Engineer: A phenylalanine on a strand of our target, beta-microseminoprotein, lies against the CDR3 loop of the starting nanobody. Numbering runs sequentially along each chain, without an antibody scheme.

The target is: MKTLLGSLLVLATFMSSCSAHCYLMPTESSESYPPVCKDVDGTIYPVNSTWKTQYCEDCSCSDSGIECCNIASVPIDYDEKKCHAIFHPENCTYHVVDRKDPGKACAVTTWML

The starting binder is: QVQLQESGGGLVQAGGSLRLSCTTSGFTLSIRSMSWFRQAPGEEREFVGAINTIGGTTDYADSVKGRFTISRDNAKNTFYLQMNSLKTEDTAVYYCAKNPLNILGRRASLYHYWGQGTQVTVSS

Predicted complex (target, then binder):
């Protein structure tokens, strides 16, 4: 759970110095007790639960709904002619490597989280 | 076993319309975002548009804005590209593509999963 004092900073995370890309899916008023969150696919989560998605997101359920934040850094500045990005879903990381020699890492100037 | 399959391509006269479909399989969770690219012979893949169904966000290349619309059938794992007012310059193989994340991006290098493509030919 992030602090409420940091919520405006999360909304401004499009700058390279910001920590995470997050979104909130507000929940409808719940008639159930105890309250729950419903994901768009119908999955039900108890309030205060947390989980990870196959899209490398950390998600949590609160009275405000489901909040998910991306946990994978995305390489956005590197030599795209000589290098390409390979995504490793098992640990939610990108490796930027030489197109002709995948064992050789490439420099990445800027990452977006 | 993630797979994307485009369909709906074909021959159409300029000014006409065509709807492409992208059917997905092998994902364990609902797919919430998808992008469309196209490639004319001898050119690199060009961004066409993208949708993220969380928040209803869409993005379109300037060359297609106002003419092309991306949508999703929530009951099916299918995304659509509605192409109206087609021009001969729209002739290309069209691909749907999914990045491994739920983000929008115009760079083809951000996309891990690609379909085999469907040919769209716009005659004068």
């Amino acid at each position: 759970m992030k602090t409420l004092l940091g919520s405006l900073l999360v909304l401004a995370t499009f700058m390279s110095s910001c920590s995470a890309h997050c979104y909130l899916m507000p929940t409808e008023s719940s008639e159930s007790y105890p309250p729950v969150c419903k994901d768009v696919d119908g999955t039900i989560y108890p309030v205060n639960s947390t989980w990870k998605t196959q899209y490398c997101e950390d998600c949590s359920c609160s009275d405000s709904g489901i909040e998910c934040c991306n946990i994978a850094s995305v390489p956005i500045d590197y030599d795209e002619k000589k290098c390409h990005a390979i995504f490793h879903p098992e640990n939610c990381t990108y490796h930027v490597v030489d197109r002709k020699d995948p064992g050789k890492a490439c420099a990445v100037t800027t990452w977006m989280l | 076993q993630v797979q994307l399959q485009e369909s709906g391509g074909g021959l159409v006269q300029a000014g006409g319309s065509l709807r492409l479909s992208c059917t997905t399989s092998g994902f364990t969770l609902s797919i919430r975002s998808m992008s469309w690219f196209r490639q004319a012979p001898g050119e690199e893949r060009e961004f066409v548009g993208a949708i993220n169904t969380i928040g209803g966000t869409t993005d379109y290349a300037d060359s297609v804005k106002g003419r092309f619309t991306i949508s999703r059938d929530n009951a099916k794992n299918t995304f659509y590209l509605q192409m109206n007012s087609l021009k001969t310059e729209d002739t290309a193989v069209y691909y749907c593509a999914k990045n491994p994340l739920n983000i929008l991006g115009r760079r083809a290098s951000l996309y891990h999963y690609w379909g085999q493509g469907t040919q769209v030919t716009v005659s004068s």

Analyst: Every structure and outcome here comes from computation, and none from measurement. At the start, binder P100 and L101 meet that phenylalanine, target F87. CDR1 lies along target Q54 and Y55, and binder R32 and R107 form salt bridges with acidic target residues. Each mutant is compared with the parent sequence, the best design up to that point.

Engineer: What does L to F at position 101 of the binder do?

Analyst: The mutant ranks worse. The CDR3 leucine nestles against target C56, A72 and F87, whereas phenylalanine leaves the binder without a reliable placement. The rigid ring may not fit that space.

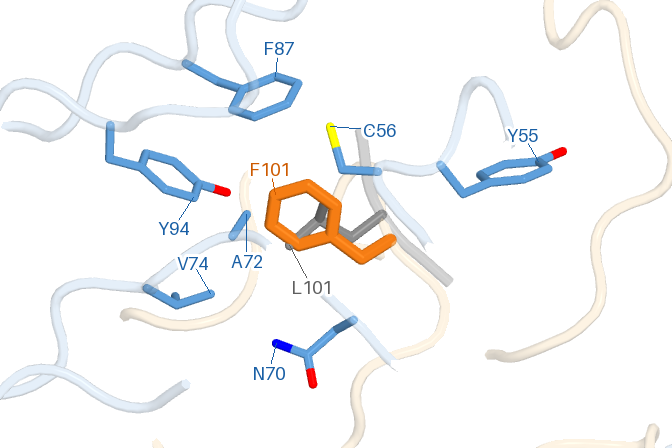
L to F at position 101, with the old side chain gray, the new one orange and target residues, including C56, A72 and F87, blue. Throughout, dashed lines are the polar contacts of just the one model drawn; a bond that most other predictions lack is treated as absent in the text.

Engineer: And P to A at position 100?

Analyst: Predicted affinity is about the same, so proline stays. Alanine still rests on target F87, suggesting that a small nonpolar group is enough. A salt bridge also appears between binder R32 and target E57, with no net benefit.

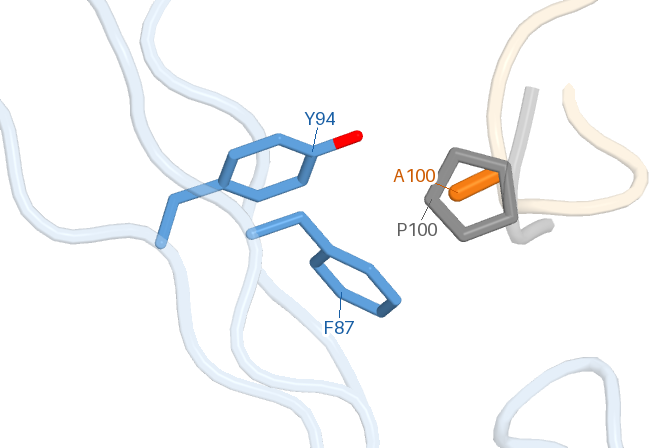
P to A at position 100, with target F87 and Y94.

Engineer: What about F to N at position 27 with P to S at position 100?

Analyst: That is a poorer predicted binder. In the parent sequence, F27 in CDR1 only grazes target Y55, while P100 contacts target F87. Both mutations make nonpolar positions polar, but the mutant's placement is uncertain and neither can be singled out.

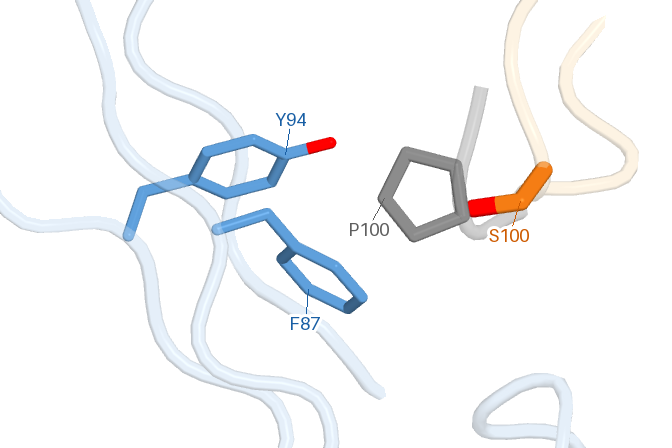
P to S at position 100, with target F87 and Y94.

Engineer: How does L to S at position 29 fare?

Analyst: It ranks better and becomes the parent sequence. Leucine in this CDR1 position leans on target Q54 and Y55. Serine lies against target T53 and Y55, hydrogen bonds through its backbone to Q54 and Y55, and bonds to the Q54 backbone. Binder F27 and T28 also gain contacts with Q54. The small polar residue probably lets the loop settle closer.

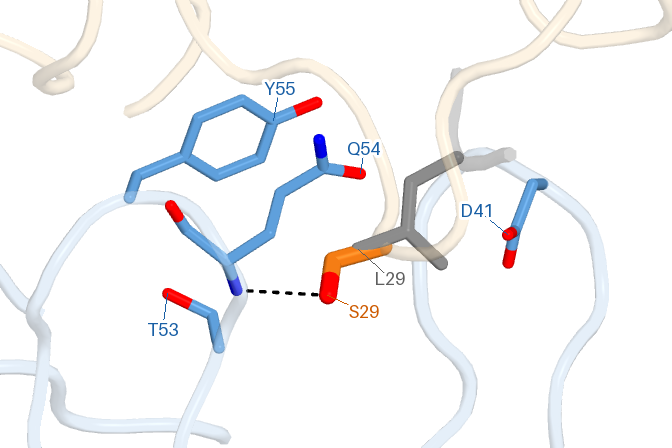
L to S at position 29, with target T53, Q54 and Y55.

Engineer: What follows from N to W at position 102?

Analyst: Predicted affinity is far lower. The CDR3 asparagine sits against target Y55 and E57 and hydrogen bonds to E57. Tryptophan yields no dependable structure, so I can only infer that its bulk disrupts a compact polar contact.

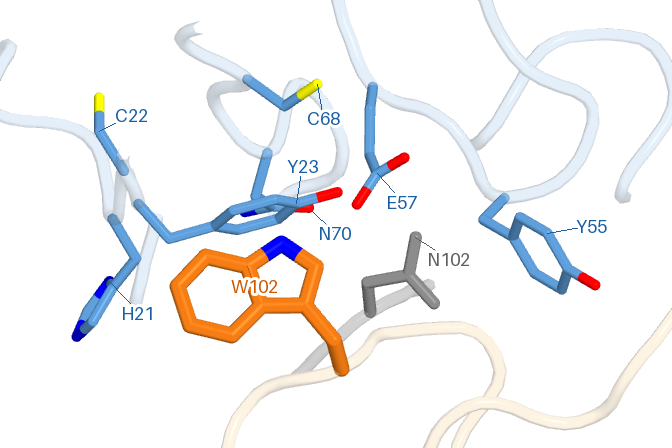
N to W at position 102, with target Y55, E57 and their neighbours.

Engineer: And P to V at position 100 with L to I at position 110?

Analyst: This pair of CDR3 mutations ranks worse. Valine keeps proline's contact with target F87 but loses target Y94. Isoleucine settles on target V74, where leucine only brushes V74, P75, Y78 and Y94. Contacts gained elsewhere, including a salt bridge from binder R107 to target D77, do not make up the difference.

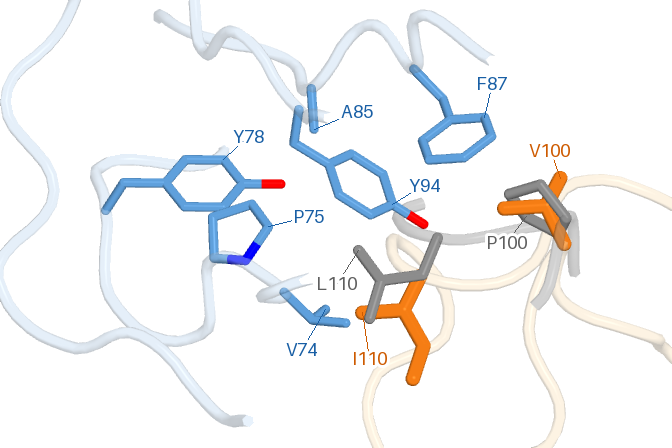
P to V at position 100 and L to I at position 110, with target V74, F87 and Y94.

Engineer: What of N to M at position 52 with P to K at position 100?

Analyst: Together they are predicted to destabilize the complex. Neither residue at position 52, in CDR2, holds a consistent contact. Lysine reaches target F87 but not Y94, and CDR1 loses contacts with target T53 and Q54. A charge may suit that aromatic patch poorly, though it is not tested alone.

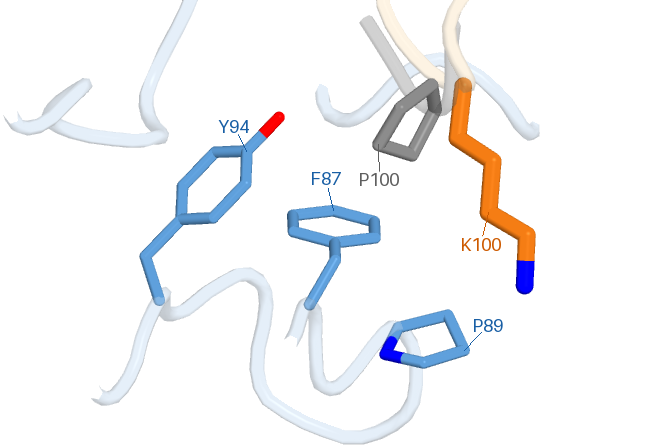
P to K at position 100, with target F87, P89 and Y94.

Engineer: What does S to D at position 109 give?

Analyst: A better predicted binder, which is carried forward. The CDR3 serine hydrogen bonds to target Y78. Aspartate keeps that bond, rests against target H84, bonds to the backbone of target A85 and forms a salt bridge with target R99. The carboxylate appears well matched to these donors and the positive charge, although binder R32 loses a salt bridge to target E57.

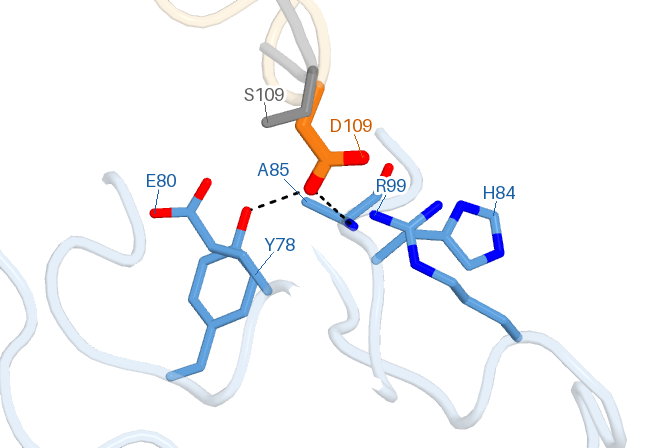
S to D at position 109, with target Y78, H84, A85 and R99.

Engineer: How about S to F at position 29?

Analyst: It ranks far worse. Phenylalanine touches target Q54 and Y55 but makes none of serine's hydrogen bonds, and binder F27 and T28 lose contacts too. As with the original leucine, hydrophobic bulk seems to hold the loop away.

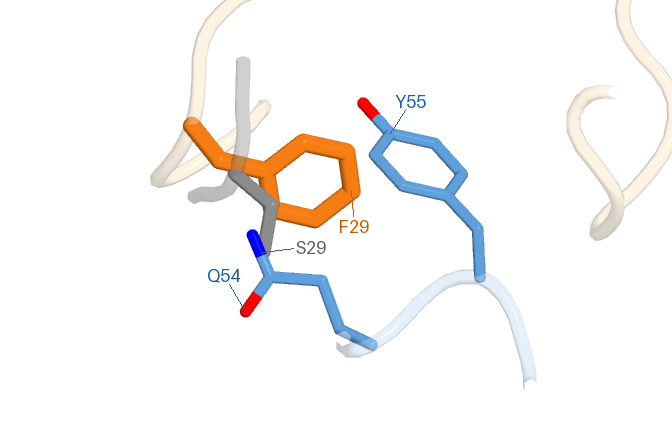
S to F at position 29, with target Q54 and Y55 and the old binder laid onto the new pose.

Engineer: And S to N at position 30?

Analyst: The ranking hardly moves, and serine stays. In CDR1, it lies against target D41. Asparagine keeps that contact, touches target V40 and hydrogen bonds to target D39, while binder K76 loses V40. The gains and the loss may cancel.

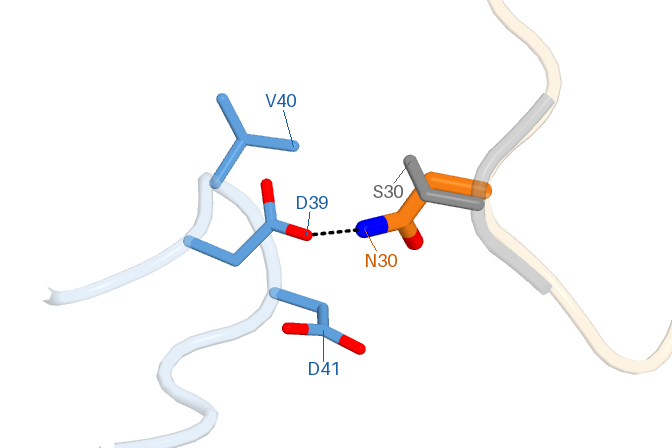
S to N at position 30, with target D39, V40 and D41.

Engineer: What happens with S to D at position 29 and G to L at position 105?

Analyst: Predicted affinity is higher, and both enter the parent sequence. Aspartate hydrogen bonds to target Q54 but gives up serine's backbone bonds. In CDR3, leucine reaches target V74, where glycine has no lasting contact. Covering that nonpolar side chain is a plausible gain, but the mutations arrive together, so the credit cannot be divided.

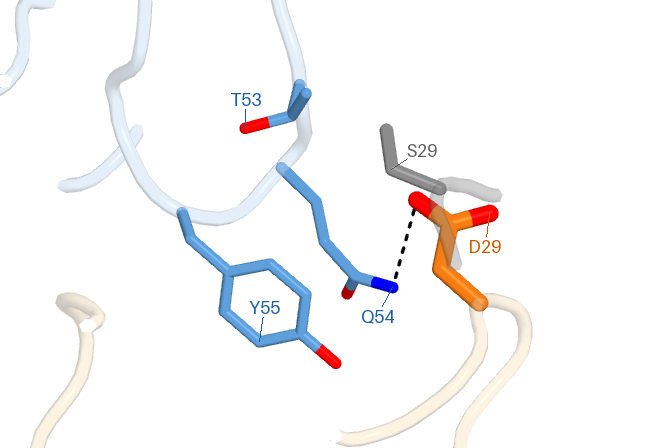
S to D at position 29, with target T53, Q54 and Y55.

Engineer: What about P to V at position 100 on its own?

Analyst: The mutant is a poorer predicted binder. Valine again keeps target F87 and loses Y94, and binder R107 loses its bond to the backbone of target P75. Since alanine is tolerated earlier, the proline ring seems dispensable, and valine's branched shape may be what disturbs the loop.

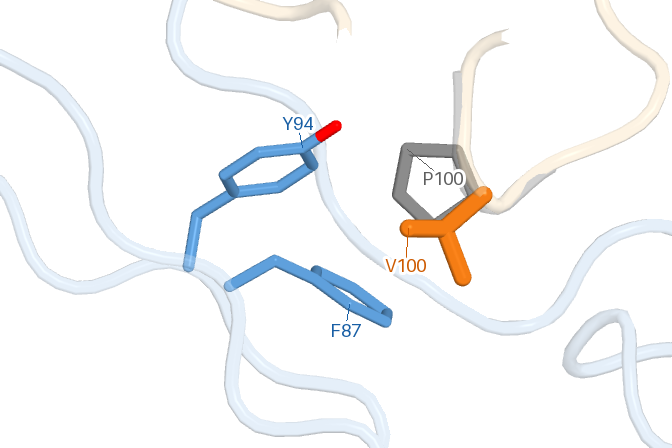
P to V at position 100, with target F87 and Y94.

Engineer: And L to G at position 105 with L to E at position 110?

Analyst: They are predicted to destabilize the complex greatly. Binder L105 covers target V74, while L110 lies on target V74, P75 and Y94 and makes a backbone hydrogen bond to Y94. Neither replacement keeps a stable contact, and binder I103 leaves target H21 and N70. This surface probably needs nonpolar cover, which glycine and glutamate cannot supply.

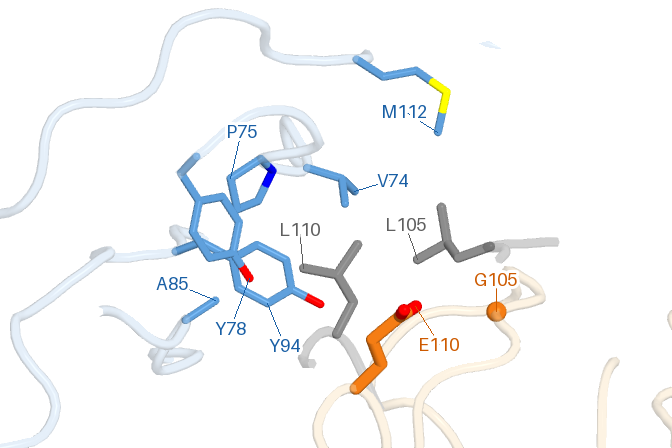
L to G at position 105 and L to E at position 110, with target V74, P75 and Y94.

Engineer: How does I to V at position 54 compare?

Analyst: It ranks level with the parent sequence and is not kept. Either CDR2 side chain rests on target Y23 and M25, so isoleucine's extra carbon appears to add little.

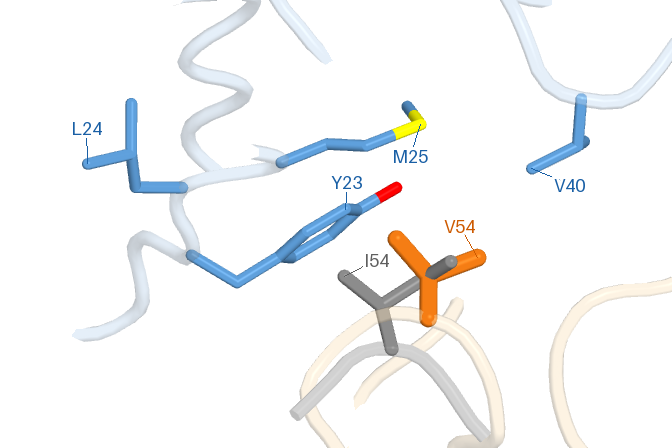
I to V at position 54, with target Y23, M25 and V40.

Engineer: What does D to K at position 29 do?

Analyst: Predicted affinity is essentially unchanged, so aspartate stays. Lysine trades the contact with target Q54 for a salt bridge to target D41, a hydrogen bond to Y45 and a backbone bond to Y55. Either charge can apparently find partners here.

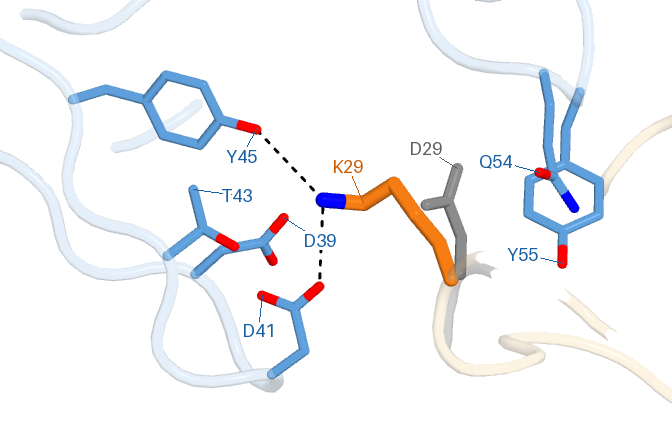
D to K at position 29, with target D41, Y45, Q54 and Y55.

Engineer: And T to Q at position 28 with D to N at position 29?

Analyst: This mutant ranks about the same, leaving the parent sequence in place. Both positions lose their hydrogen bonds to target Q54: glutamine finds no regular partner, and asparagine only skims target V40. The contacts do not explain why this costs so little.

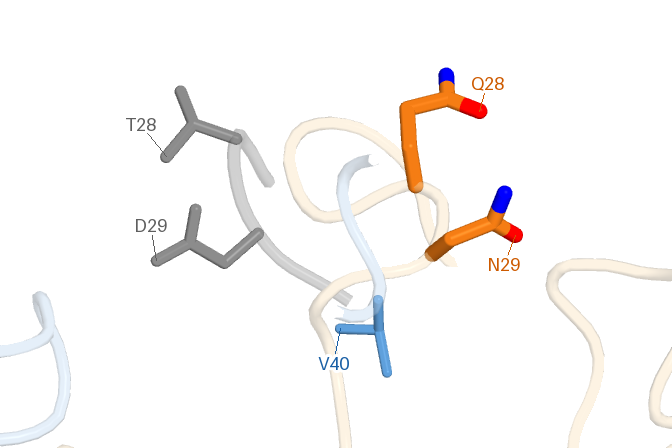
T to Q at position 28 and D to N at position 29, with target V40 and the old binder laid onto the new pose.

Engineer: What about N to R at position 52 with I to V at position 54?

Analyst: The pair is predicted to stabilize the complex, and both are kept. Arginine lies against target Y23, which asparagine scarcely reaches, and valine touches target V40 as well as Y23 and M25. Valine alone makes no difference to the same parent sequence, which points to arginine, by itself or in concert with valine. Its long chain and flat charged tip can suit an aromatic ring.

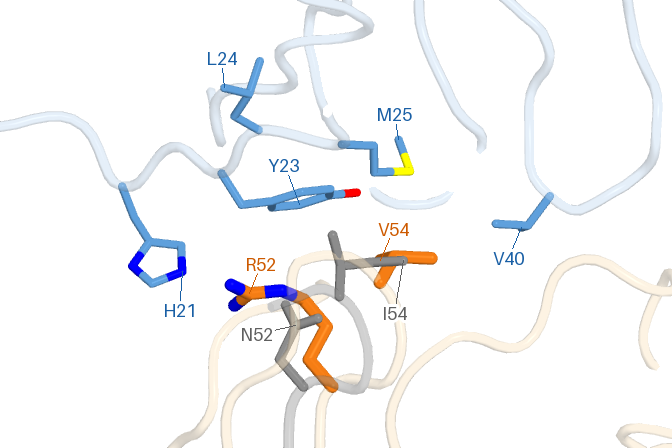
N to R at position 52 and I to V at position 54, with target Y23, M25 and V40.

Engineer: How does L to V at position 101 fare?

Analyst: Predicted affinity is lower. Leucine fits against target C56, A72 and F87, whereas the shorter valine loses F87 and only grazes Y55, C56, N70 and A72. With phenylalanine also ranking worse, the site seems to favor leucine's particular reach and shape.

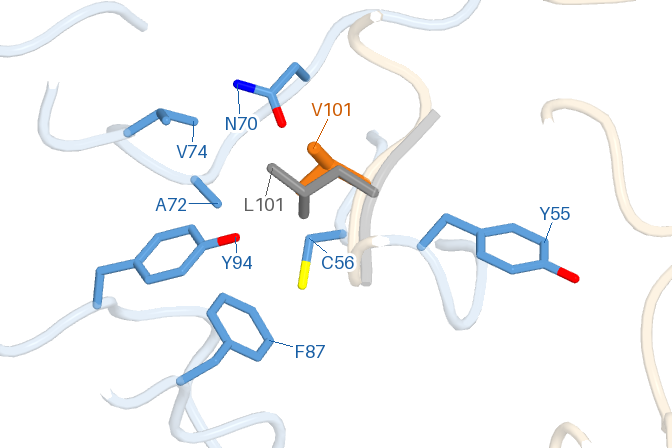
L to V at position 101, with target C56, A72 and F87.

Engineer: And S to D at position 30?

Analyst: It is a comparable predicted binder, so serine remains. Both residues hydrogen bond to target Y55 through their backbone, which may be why the side chain matters little.

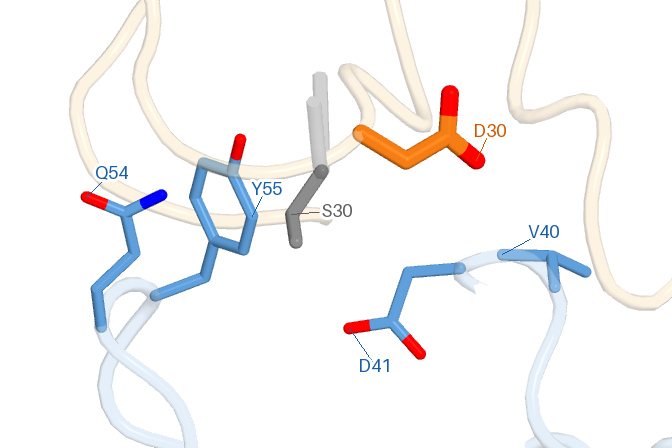
S to D at position 30, with target D41, Q54 and Y55.

Engineer: Which design comes out best overall?

Analyst: The one carrying L to D at position 29, N to R at position 52, I to V at position 54, G to L at position 105 and S to D at position 109. It ranks far better than the start, and its interface is predicted with confidence.

Its sequence is: QVQLQESGGGLVQAGGSLRLSCTTSGFTDSIRSMSWFRQAPGEEREFVGAIRTVGGTTDYADSVKGRFTISRDNAKNTFYLQMNSLKTEDTAVYYCAKNPLNILLRRADLYHYWGQGTQVTVSS

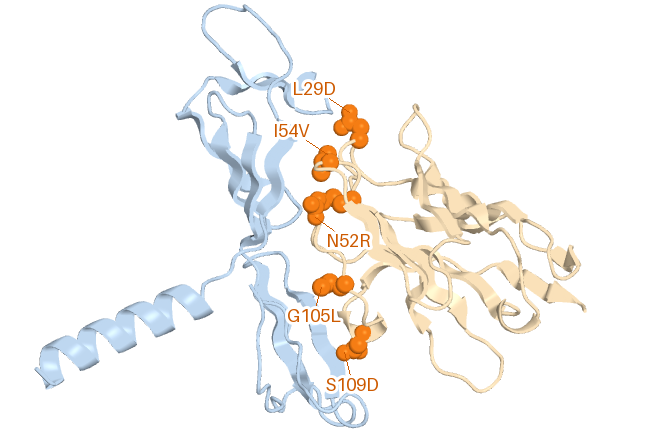
The whole final complex, with the target pale blue, the binder pale orange and side chains that differ from the start as orange spheres.

Engineer: So what does this target want from a binder?

Analyst: The predictions favor a CDR3 that covers the target's nonpolar surface: leucine at 101 against C56, A72 and F87, proline or alanine at 100 against F87, and, judging from paired mutations, leucines at 105 and 110 over V74, P75 and Y94. Polar contacts border this core, with binder N102 bonding to target E57, binder R107 pairing with target E80, and binder D109 meeting target Y78 and R99. In CDR2, they favor arginine at 52 with valine at 54, around target Y23.

CDR1 is more permissive, accepting several polar residues at 29 and 30. Some like-charge proximity is also tolerated, since binder D29 ends up near target D41 and binder D109 near target E80. The predictions argue against hydrophobic bulk at 29, valine at 100, phenylalanine or valine at 101, tryptophan at 102, and stripping the nonpolar side chains from 105 and 110 together.